Tuning a minibinder against a CopG family protein

The starting design was an 88-residue minibinder that laid a strand alongside a strand of its target, with a helix on either side. The target was a ribbon-helix-helix protein of the CopG family from Selenomonas.

Target sequence: MSSKLLITKKLRGDDGYRVFSVRLKTDTLERINSLAEDTGRTRNELIGLLLDFALEHSEVVGES

Starting design: MSEREKEIAEIAADVAAQIAEQIENGNVKVNPNGKPEEPAEDPNTVVIIIKGEPGTPVTEATIRKDLKKYAKKLKKAAKNLKKLIAAS

The two are predicted to dock like this:
Amino acid sequence: MSSKLLITKKLRGDDGYRVFSVRLKTDTLERINSLAEDTGRTRNELIGLLLDFALEHSEVVGES
Amino acid sequence: MSEREKEIAEIAADVAAQIAEQIENGNVKVNPNGKPEEPAEDPNTVVIIIKGEPGTPVTEATIRKDLKKYAKKLKKAAKNLKKLIAAS
Repeated sequence: MSSKLLITKKLRGDDGYRVFSVRLKTDTLERINSLAEDTGRTRNELIGLLLDFALEHSEVVGES
Repeated sequence: MSEREKEIAEIAADVAAQIAEQIENGNVKVNPNGKPEEPAEDPNTVVIIIKGEPGTPVTEATIRKDLKKYAKKLKKAAKNLKKLIAAS
């Protein structure tokens, strides 16, 4: 008998991720869409990259 | 910074600031089930996924607490980017 049932049964959001929805301004989304077209990436991918970029600069300022 | 890098940094700052503002204003839809909800209702709505502490109970209250921490990071990041752009 396998004892791996705990690993495979996630009945609620205990996986460590938080999901939420927000609204962005049309102007901002238009700029994201233009960048997406220029780079061949999707809107969601770019938003992720832009957020990573922003947070990285916040941390880089604090590192040597 | 190149003009293109400045434009990208400005977009990143805007996105971070808007998300932080929406969180602070309570204008976010929280998904406690951990599934991304389809944003088909409104073309301006985007779904954001962030890591929280594993093993922490996932309720609307704990998610909103995590979002407030995230919003503080985003506001700091947006300010830092705007300073970087102004200095370049």

The binder's strand, from Val46 to Ile50, made backbone hydrogen bonds with the target's Val22, Phe20 and Arg18, and the loop leading into it met the target's Arg23 through Leu29. The binder's first helix rested against the target's Ile32, Leu50 and Leu51, while its second reached the target's Phe20, Ala54 and Leu55.

Every structure and binding effect here was computed, and none was measured. Each candidate added mutations to the best binder so far, the incumbent, and was compared with it.

I'd call the first candidate, Pro43→Phe with Ile50→Phe, a predicted winner. The loop proline had offered only a backbone hydrogen bond to the target's Arg43. Phenylalanine kept that bond and added nonpolar contact with the target's Thr26 and Leu29. On the binder's strand, Phe50 lay against the target's Arg18 and Phe20, as isoleucine had. Broader rings may have covered both patches better, though their contributions could not be separated. This became the incumbent.

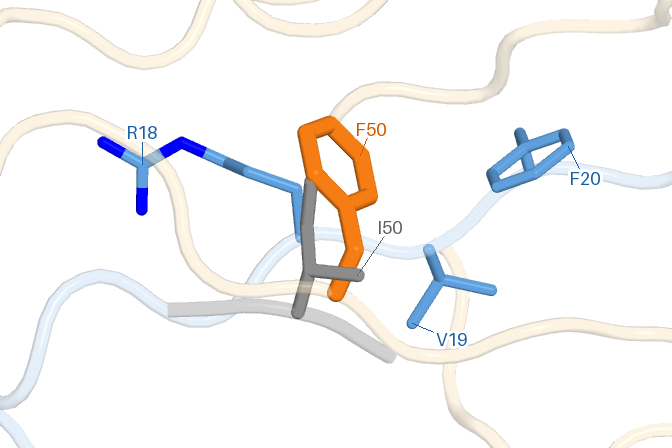
Ile50→Phe beside the target's Arg18, Val19 and Phe20, with the old side chain gray, the new one orange and the target's residues blue. The close-ups each come from a single predicted structure, whose polar contacts are dashed; only those that persist from model to model count as bonds in the text.

The modelling suggested that Ile11→Val, Val47→Ile and Phe50→Tyr together hindered recognition. In the first helix, Val11 still met the target's Arg31 and Ile32 and added Leu35. The binder's strand position 47 stayed peripheral, and Tyr50 kept phenylalanine's contacts. The new hydroxyl may have been unwelcome in a largely nonpolar spot, but the contacts gave no clear explanation.

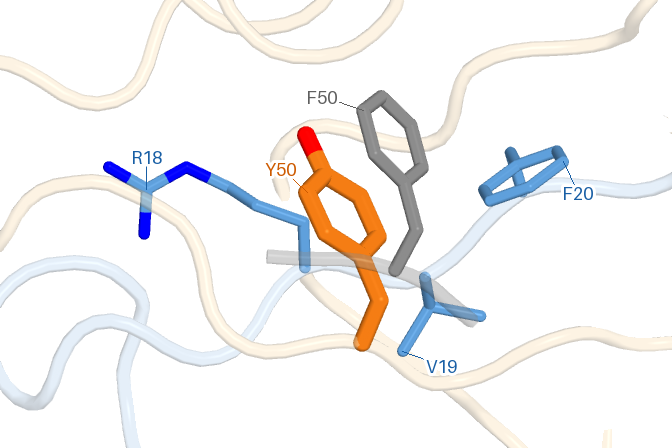
Phe50→Tyr near the target's Arg18, Val19 and Phe20.

The bottom line on Tyr70→Arg with Ala77→Gly was little change in predicted binding. Both sat in the second helix. Arginine gave up tyrosine's contact with the target's Phe20, and glycine withdrew from the target's Ala54 and Leu55. The binder's Leu74 picked up the target's Leu51, which perhaps compensated. The incumbent stayed.

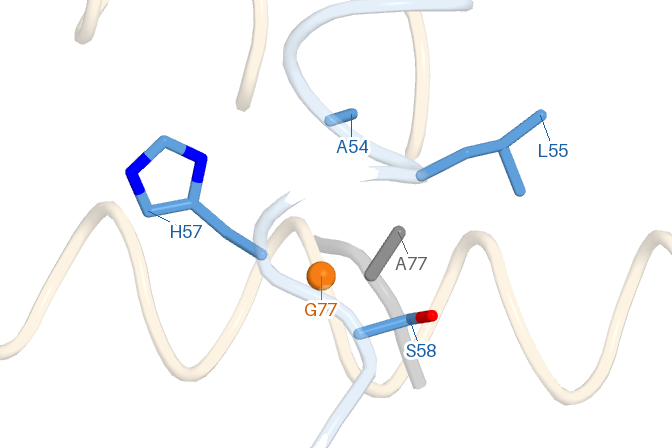
Ala77→Gly facing the target's Ala54, Leu55, His57 and Ser58.

Combining Ala12→Tyr, Phe43→Trp and Pro54→Leu was likely a major setback. Tyr12 met the same target residues as alanine, Leu50 and Phe53. Trp43 extended to the target's Glu30, and Leu54, in a loop, settled against its Gly16. Meanwhile, the binder's Ala9 and Val15 lost hold of the target's Phe53 and Leu51, hinting that tyrosine was too bulky beneath the first helix.

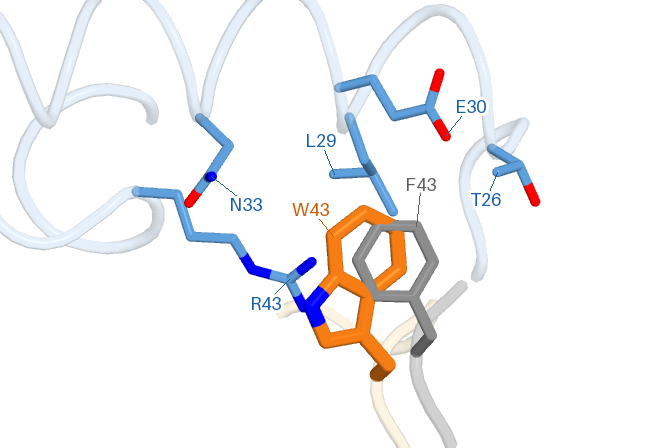
Phe43→Trp among the target's Thr26, Leu29, Glu30, Asn33 and Arg43.

Per the model, Ala9→Pro, Gln18→Tyr and Val46→Ile probably impaired recognition severely. The binder's Gln18 had hydrogen-bonded to the target's Thr28 and the backbone of Lys25, and tyrosine replaced those bonds with packing alone. Pro9 still touched the target's Phe53, but proline lacks the backbone hydrogen a helix needs. Ile46 kept its strand pairing and reached the target's Leu29. Lost polar bonds and a distorted first helix were both plausible causes.

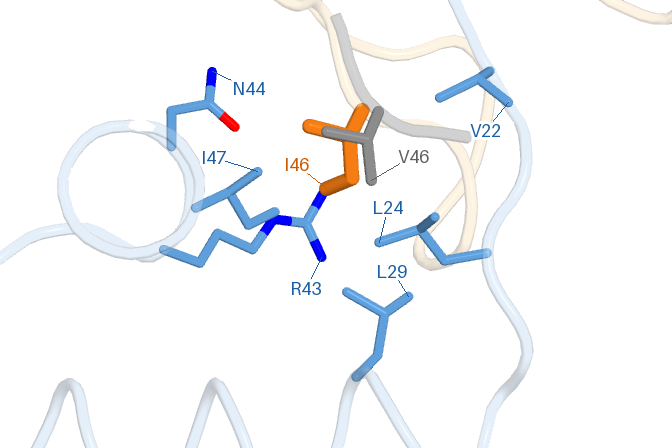
Val46→Ile with the target's Val22, Leu24, Leu29 and Ile47 around it.

I'd call Glu7→Arg, Lys29→Ala and Phe43→Tyr neutral for predicted binding. Glu7 had only grazed the target's Arg31, and arginine found no lasting partner. The binder's position 29 bonded to the target's Ser21 through its backbone, which alanine could do equally well. Tyr43 stayed on the target's Leu29 and traded contact with Thr26 for a hydrogen bond to Asn33, apparently an even exchange.

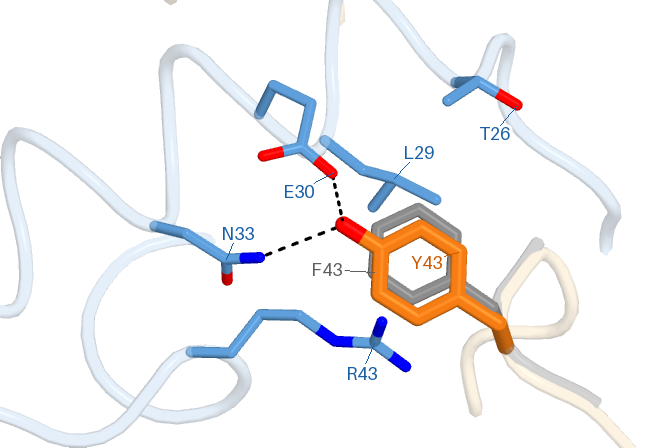
Phe43→Tyr beside the target's Thr26, Leu29 and Asn33.

The model suggested that Ile48→Val with Asp66→Glu hardly affected recognition. Valine, which suits strands, preserved the backbone pairing and contact with the target's Phe20, but fell short of its Val22 and Leu51. In the second helix, the longer Glu66 formed a salt bridge to the target's Arg18, which aspartate had scarcely reached in the incumbent. These changes may have cancelled, or both may have been minor.

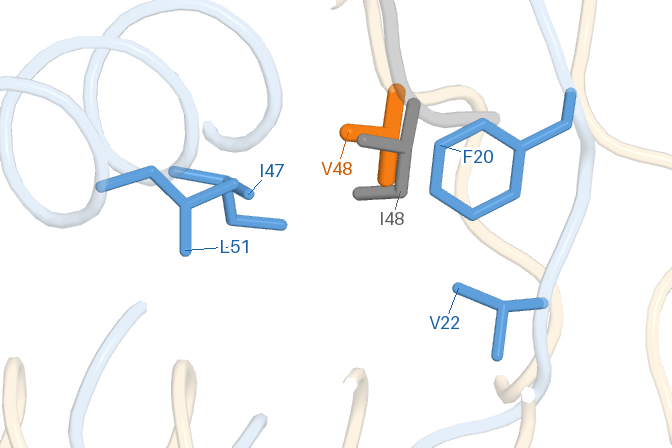
Ile48→Val near the target's Phe20, Val22, Ile47 and Leu51.

For Val28→Ile, Val30→Arg and Lys73→Arg, the upshot was essentially unchanged predicted binding. In the loop after the first helix, Ile28 covered the target's Phe20 and Val22 just as valine had, and position 30 remained marginal. In the second helix, Arg73 gained contact with the target's Leu55 and a salt bridge to Glu59. Exposed charge pairs compete with water, which could explain the lack of benefit.

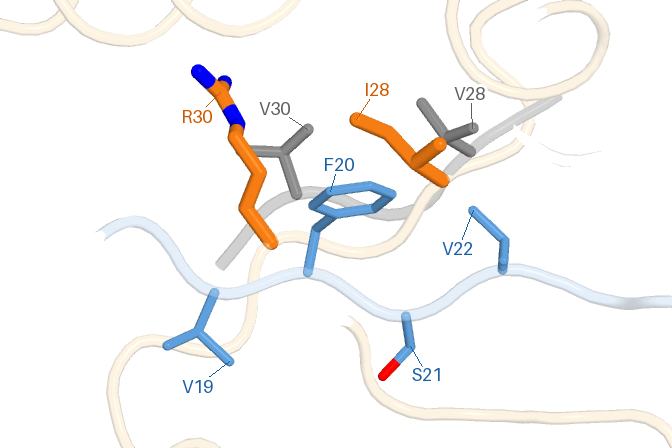
Val28→Ile and Val30→Arg along the target's Val19, Phe20, Ser21 and Val22.

Asp14→Tyr with Val46→Ile was likely a step backward. Tyrosine leaned on the target's Thr28, where aspartate had made a hydrogen bond, and Ile46 added contact with the target's Leu29 and Arg43. The first helix also lost some grip on the target's Arg31, Ile32 and Leu51. Ile46 had now appeared in two poorer candidates, but each also removed a bond to the target's Thr28, so blame remained uncertain.

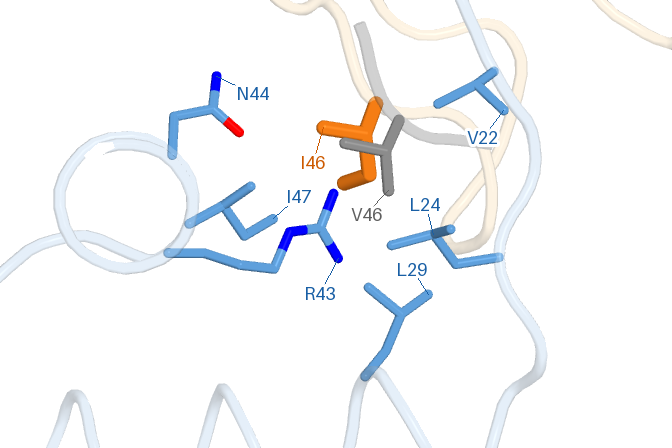
Val46→Ile beside the target's Leu24, Leu29, Arg43 and Ile47.

According to the model, Asp14→Ser with Ala77→Val probably weakened recognition. Serine preserved the hydrogen bond to the target's Thr28. Valine kept alanine's contacts with the target's Ala54 and Leu55 and added Ser58, but the first helix lost contacts with the target's Phe53 and Ile32. A branched side chain at 77, awkward in a helix, may have crowded the fit.

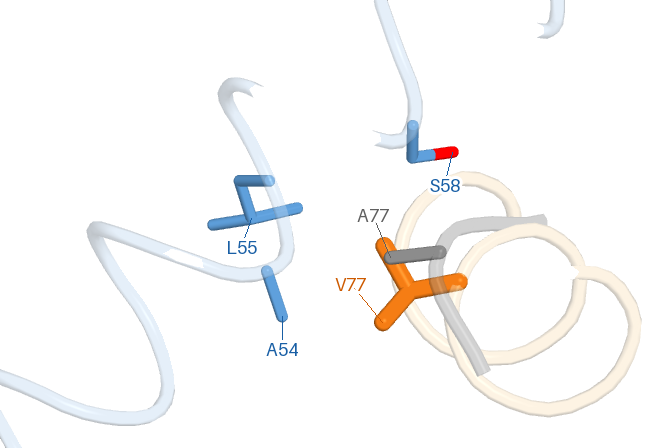
Ala77→Val against the target's Ala54, Leu55 and Ser58.

I'd call Gln18→Tyr, Ile48→Thr and Tyr70→Ile a predicted loser. Tyr18 again lacked glutamine's hydrogen bonds, and Ile70 lost touch with the target's Phe20. Thr48 gave up the backbone pairing with that same Phe20 and the nonpolar contacts around it, meeting the target's Tyr17 and Val19 instead. This suggested that the strand had slipped, perhaps because a polar side chain suited the greasy site poorly.

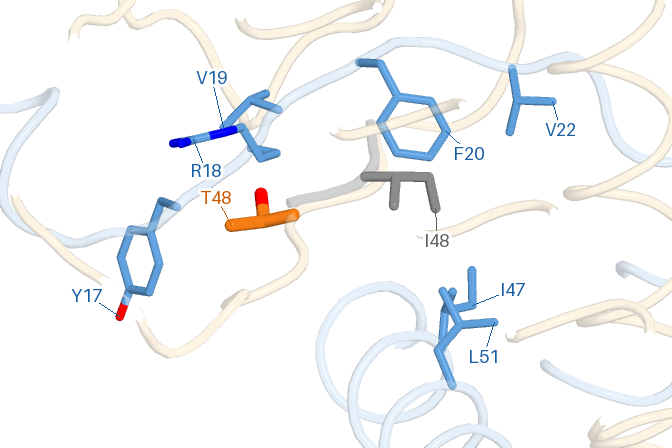
Ile48→Thr with the target's Tyr17, Val19, Phe20, Val22 and Leu51.

The calculations suggested that Lys35→Leu, Ala77→Thr and Leu81→Val hindered recognition. Leu35 turned a glancing loop contact with the target's Val19 into a firm one. Thr77 kept alanine's contacts and hydrogen-bonded to the backbone of the target's Ala54, while the shorter Val81 retained the target's Phe53 and Ala54 but lost His57. Two branched residues in the second helix may have cost more than the new contacts returned.

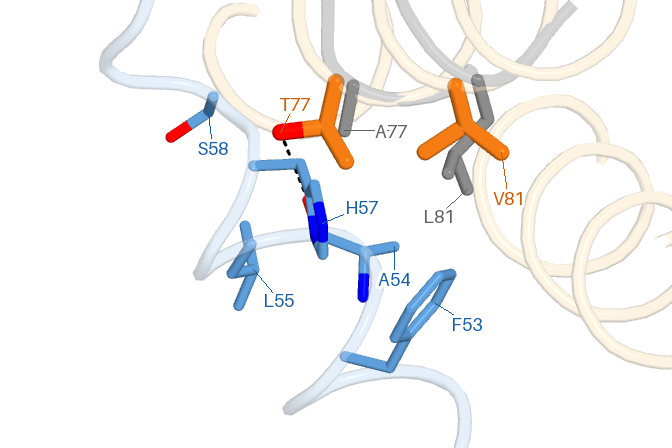
Ala77→Thr and Leu81→Val facing the target's Phe53, Ala54, Leu55 and His57.

The verdict on Asn44→Thr, Phe50→Tyr and Lys76→Gln was poorer predicted binding. The binder's Asn44 had tied its loop to the target's Leu24 backbone and Thr26 through hydrogen bonds, and threonine kept only the contact with the target's Leu29. Tyr50 left the target's Arg18 and Phe20, while Gln76 lost a faint contact with its Ser58. The binder appeared to have come loose at both ends of its strand.

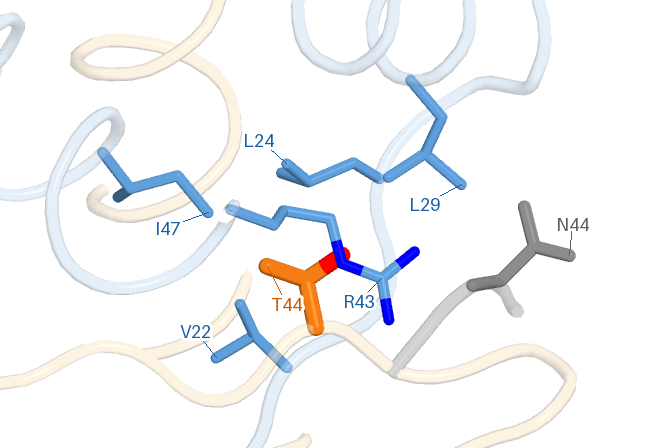
Asn44→Thr near the target's Val22, Leu24 and Leu29, with the old binder laid onto the new pose.

Ile23→Thr, Lys76→Glu and Leu84→Tyr were likely a wash. At the end of the first helix, threonine dropped isoleucine's contact with the target's Phe20, which other binder residues still covered. Glu76 found no partner where lysine had brushed the target's Ser58, and Tyr84, near the binder's tail, rested on the target's His57 as leucine had. These positions seemed forgiving.

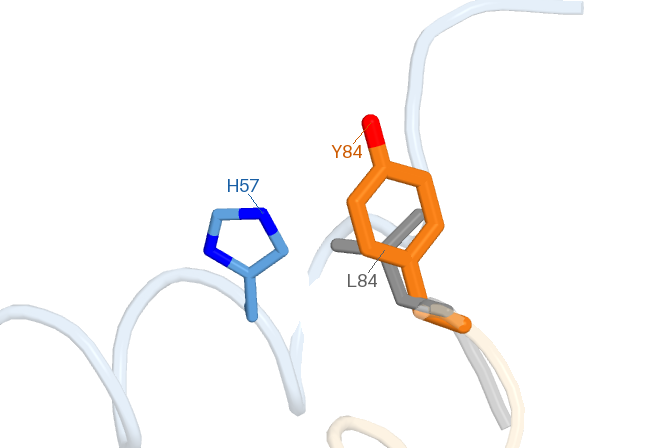
Leu84→Tyr next to the target's His57.

Per the model, Asn31→Leu, Ile63→Thr and Ala77→Gly probably enhanced recognition. The binder's Asn31 had only skimmed the target's Val19 in the incumbent. Leucine nestled against the target's Val19 and Phe20 and restored a backbone hydrogen bond to Val19 seen in the starting design. Thr63, in the second helix, kept isoleucine's contact with the target's Arg18, and Gly77 again drew back from its Ala54 and Leu55. Leucine's nonpolar fit was the most tempting explanation, though it was never tested alone. This candidate became the incumbent.

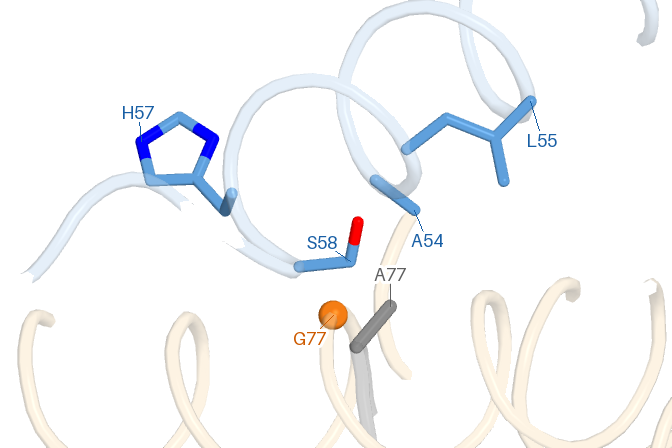
Ala77→Gly opposite the target's Ala54, Leu55, His57 and Ser58.

I'd call Arg4→Phe, Asp42→Ala and Asn44→Trp a heavy loser in predicted binding. Phe4 reached the target's Leu35, where arginine had held nothing consistently. Ala42 forfeited the salt bridge to the target's Arg23 and bonded through its backbone to Thr26. Trp44 kept the backbone pairing with the target's Leu24 but lost asparagine's other hydrogen bonds. It lay on the target's Thr26 and Leu29, apparently displacing the binder's Phe43 from them.

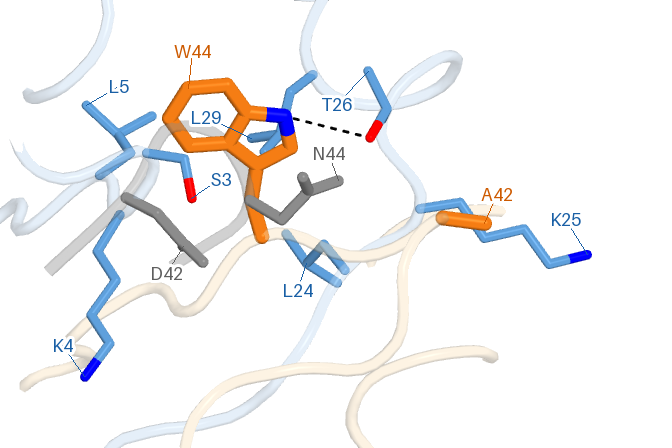
Asn44→Trp and Asp42→Ala near the target's Leu24, Lys25, Thr26 and Leu29.

The model suggested that Ile48→Val with Lys73→Arg left recognition about the same. Valine this time kept contact with both the target's Phe20 and Leu51, along with the strand pairing, and arginine lay on the target's Leu55 as lysine did. Both conservative mutations seemed tolerated, and the incumbent stayed.

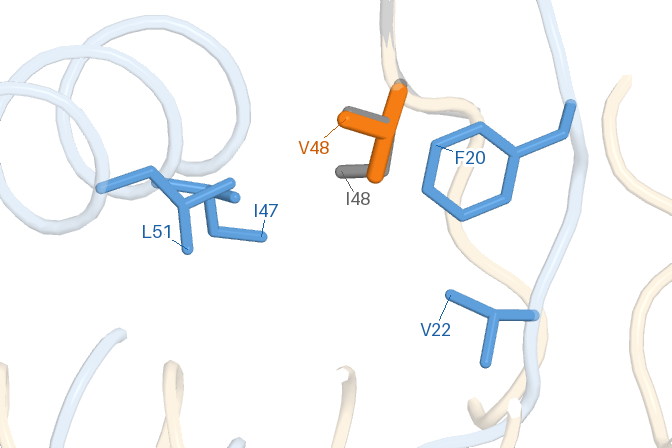
Ile48→Val beside the target's Phe20, Val22, Ile47 and Leu51.

The best design overall carried Asn31→Leu, Pro43→Phe, Ile50→Phe, Ile63→Thr and Ala77→Gly. Its predicted binding was far better than that of the starting design, and its interface was modelled with confidence.

Final design: MSEREKEIAEIAADVAAQIAEQIENGNVKVLPNGKPEEPAEDFNTVVIIFKGEPGTPVTEATTRKDLKKYAKKLKKGAKNLKKLIAAS

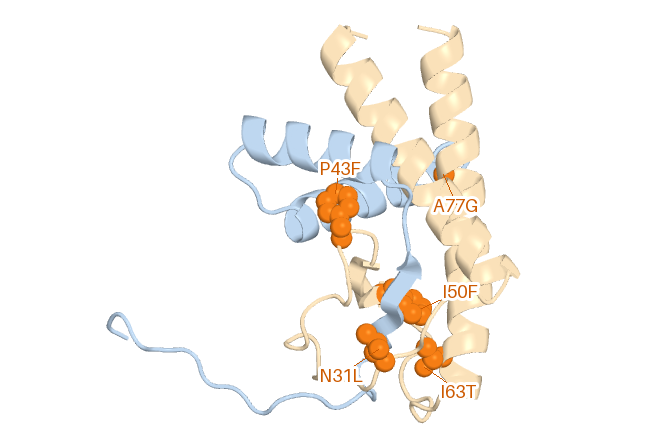
The final complex, with the target pale blue, the binder pale orange and the side chains that differ from the start shown as orange spheres.

For this target, the predictions favored a binder that paired with the exposed strand and surrounded the target's Phe20 with nonpolar side chains. On the binder, that meant valine at 46, isoleucine or valine at 48 and phenylalanine at 50, with leucine at 31 on the strand's other flank. They also favored phenylalanine or tyrosine at 43 over the target's Leu29, and nonpolar residues at 11, 15 and 19 against the target's helices. The binder's Gln18, Asp42 and Asn44 looked worth keeping as polar anchors along the target's Arg23 to Thr28.

Since mutations always came in groups, the cautions are inferences. The predictions leaned toward alanine at binder position 12 and alanine or glycine at 77, and away from proline at 9, threonine at 48 and tyrosine at 50. Extra salt bridges at the rim brought no clear gain, and candidates that traded the hydrogen bonds of the binder's Gln18 or Asn44 for aromatic bulk consistently fared worse.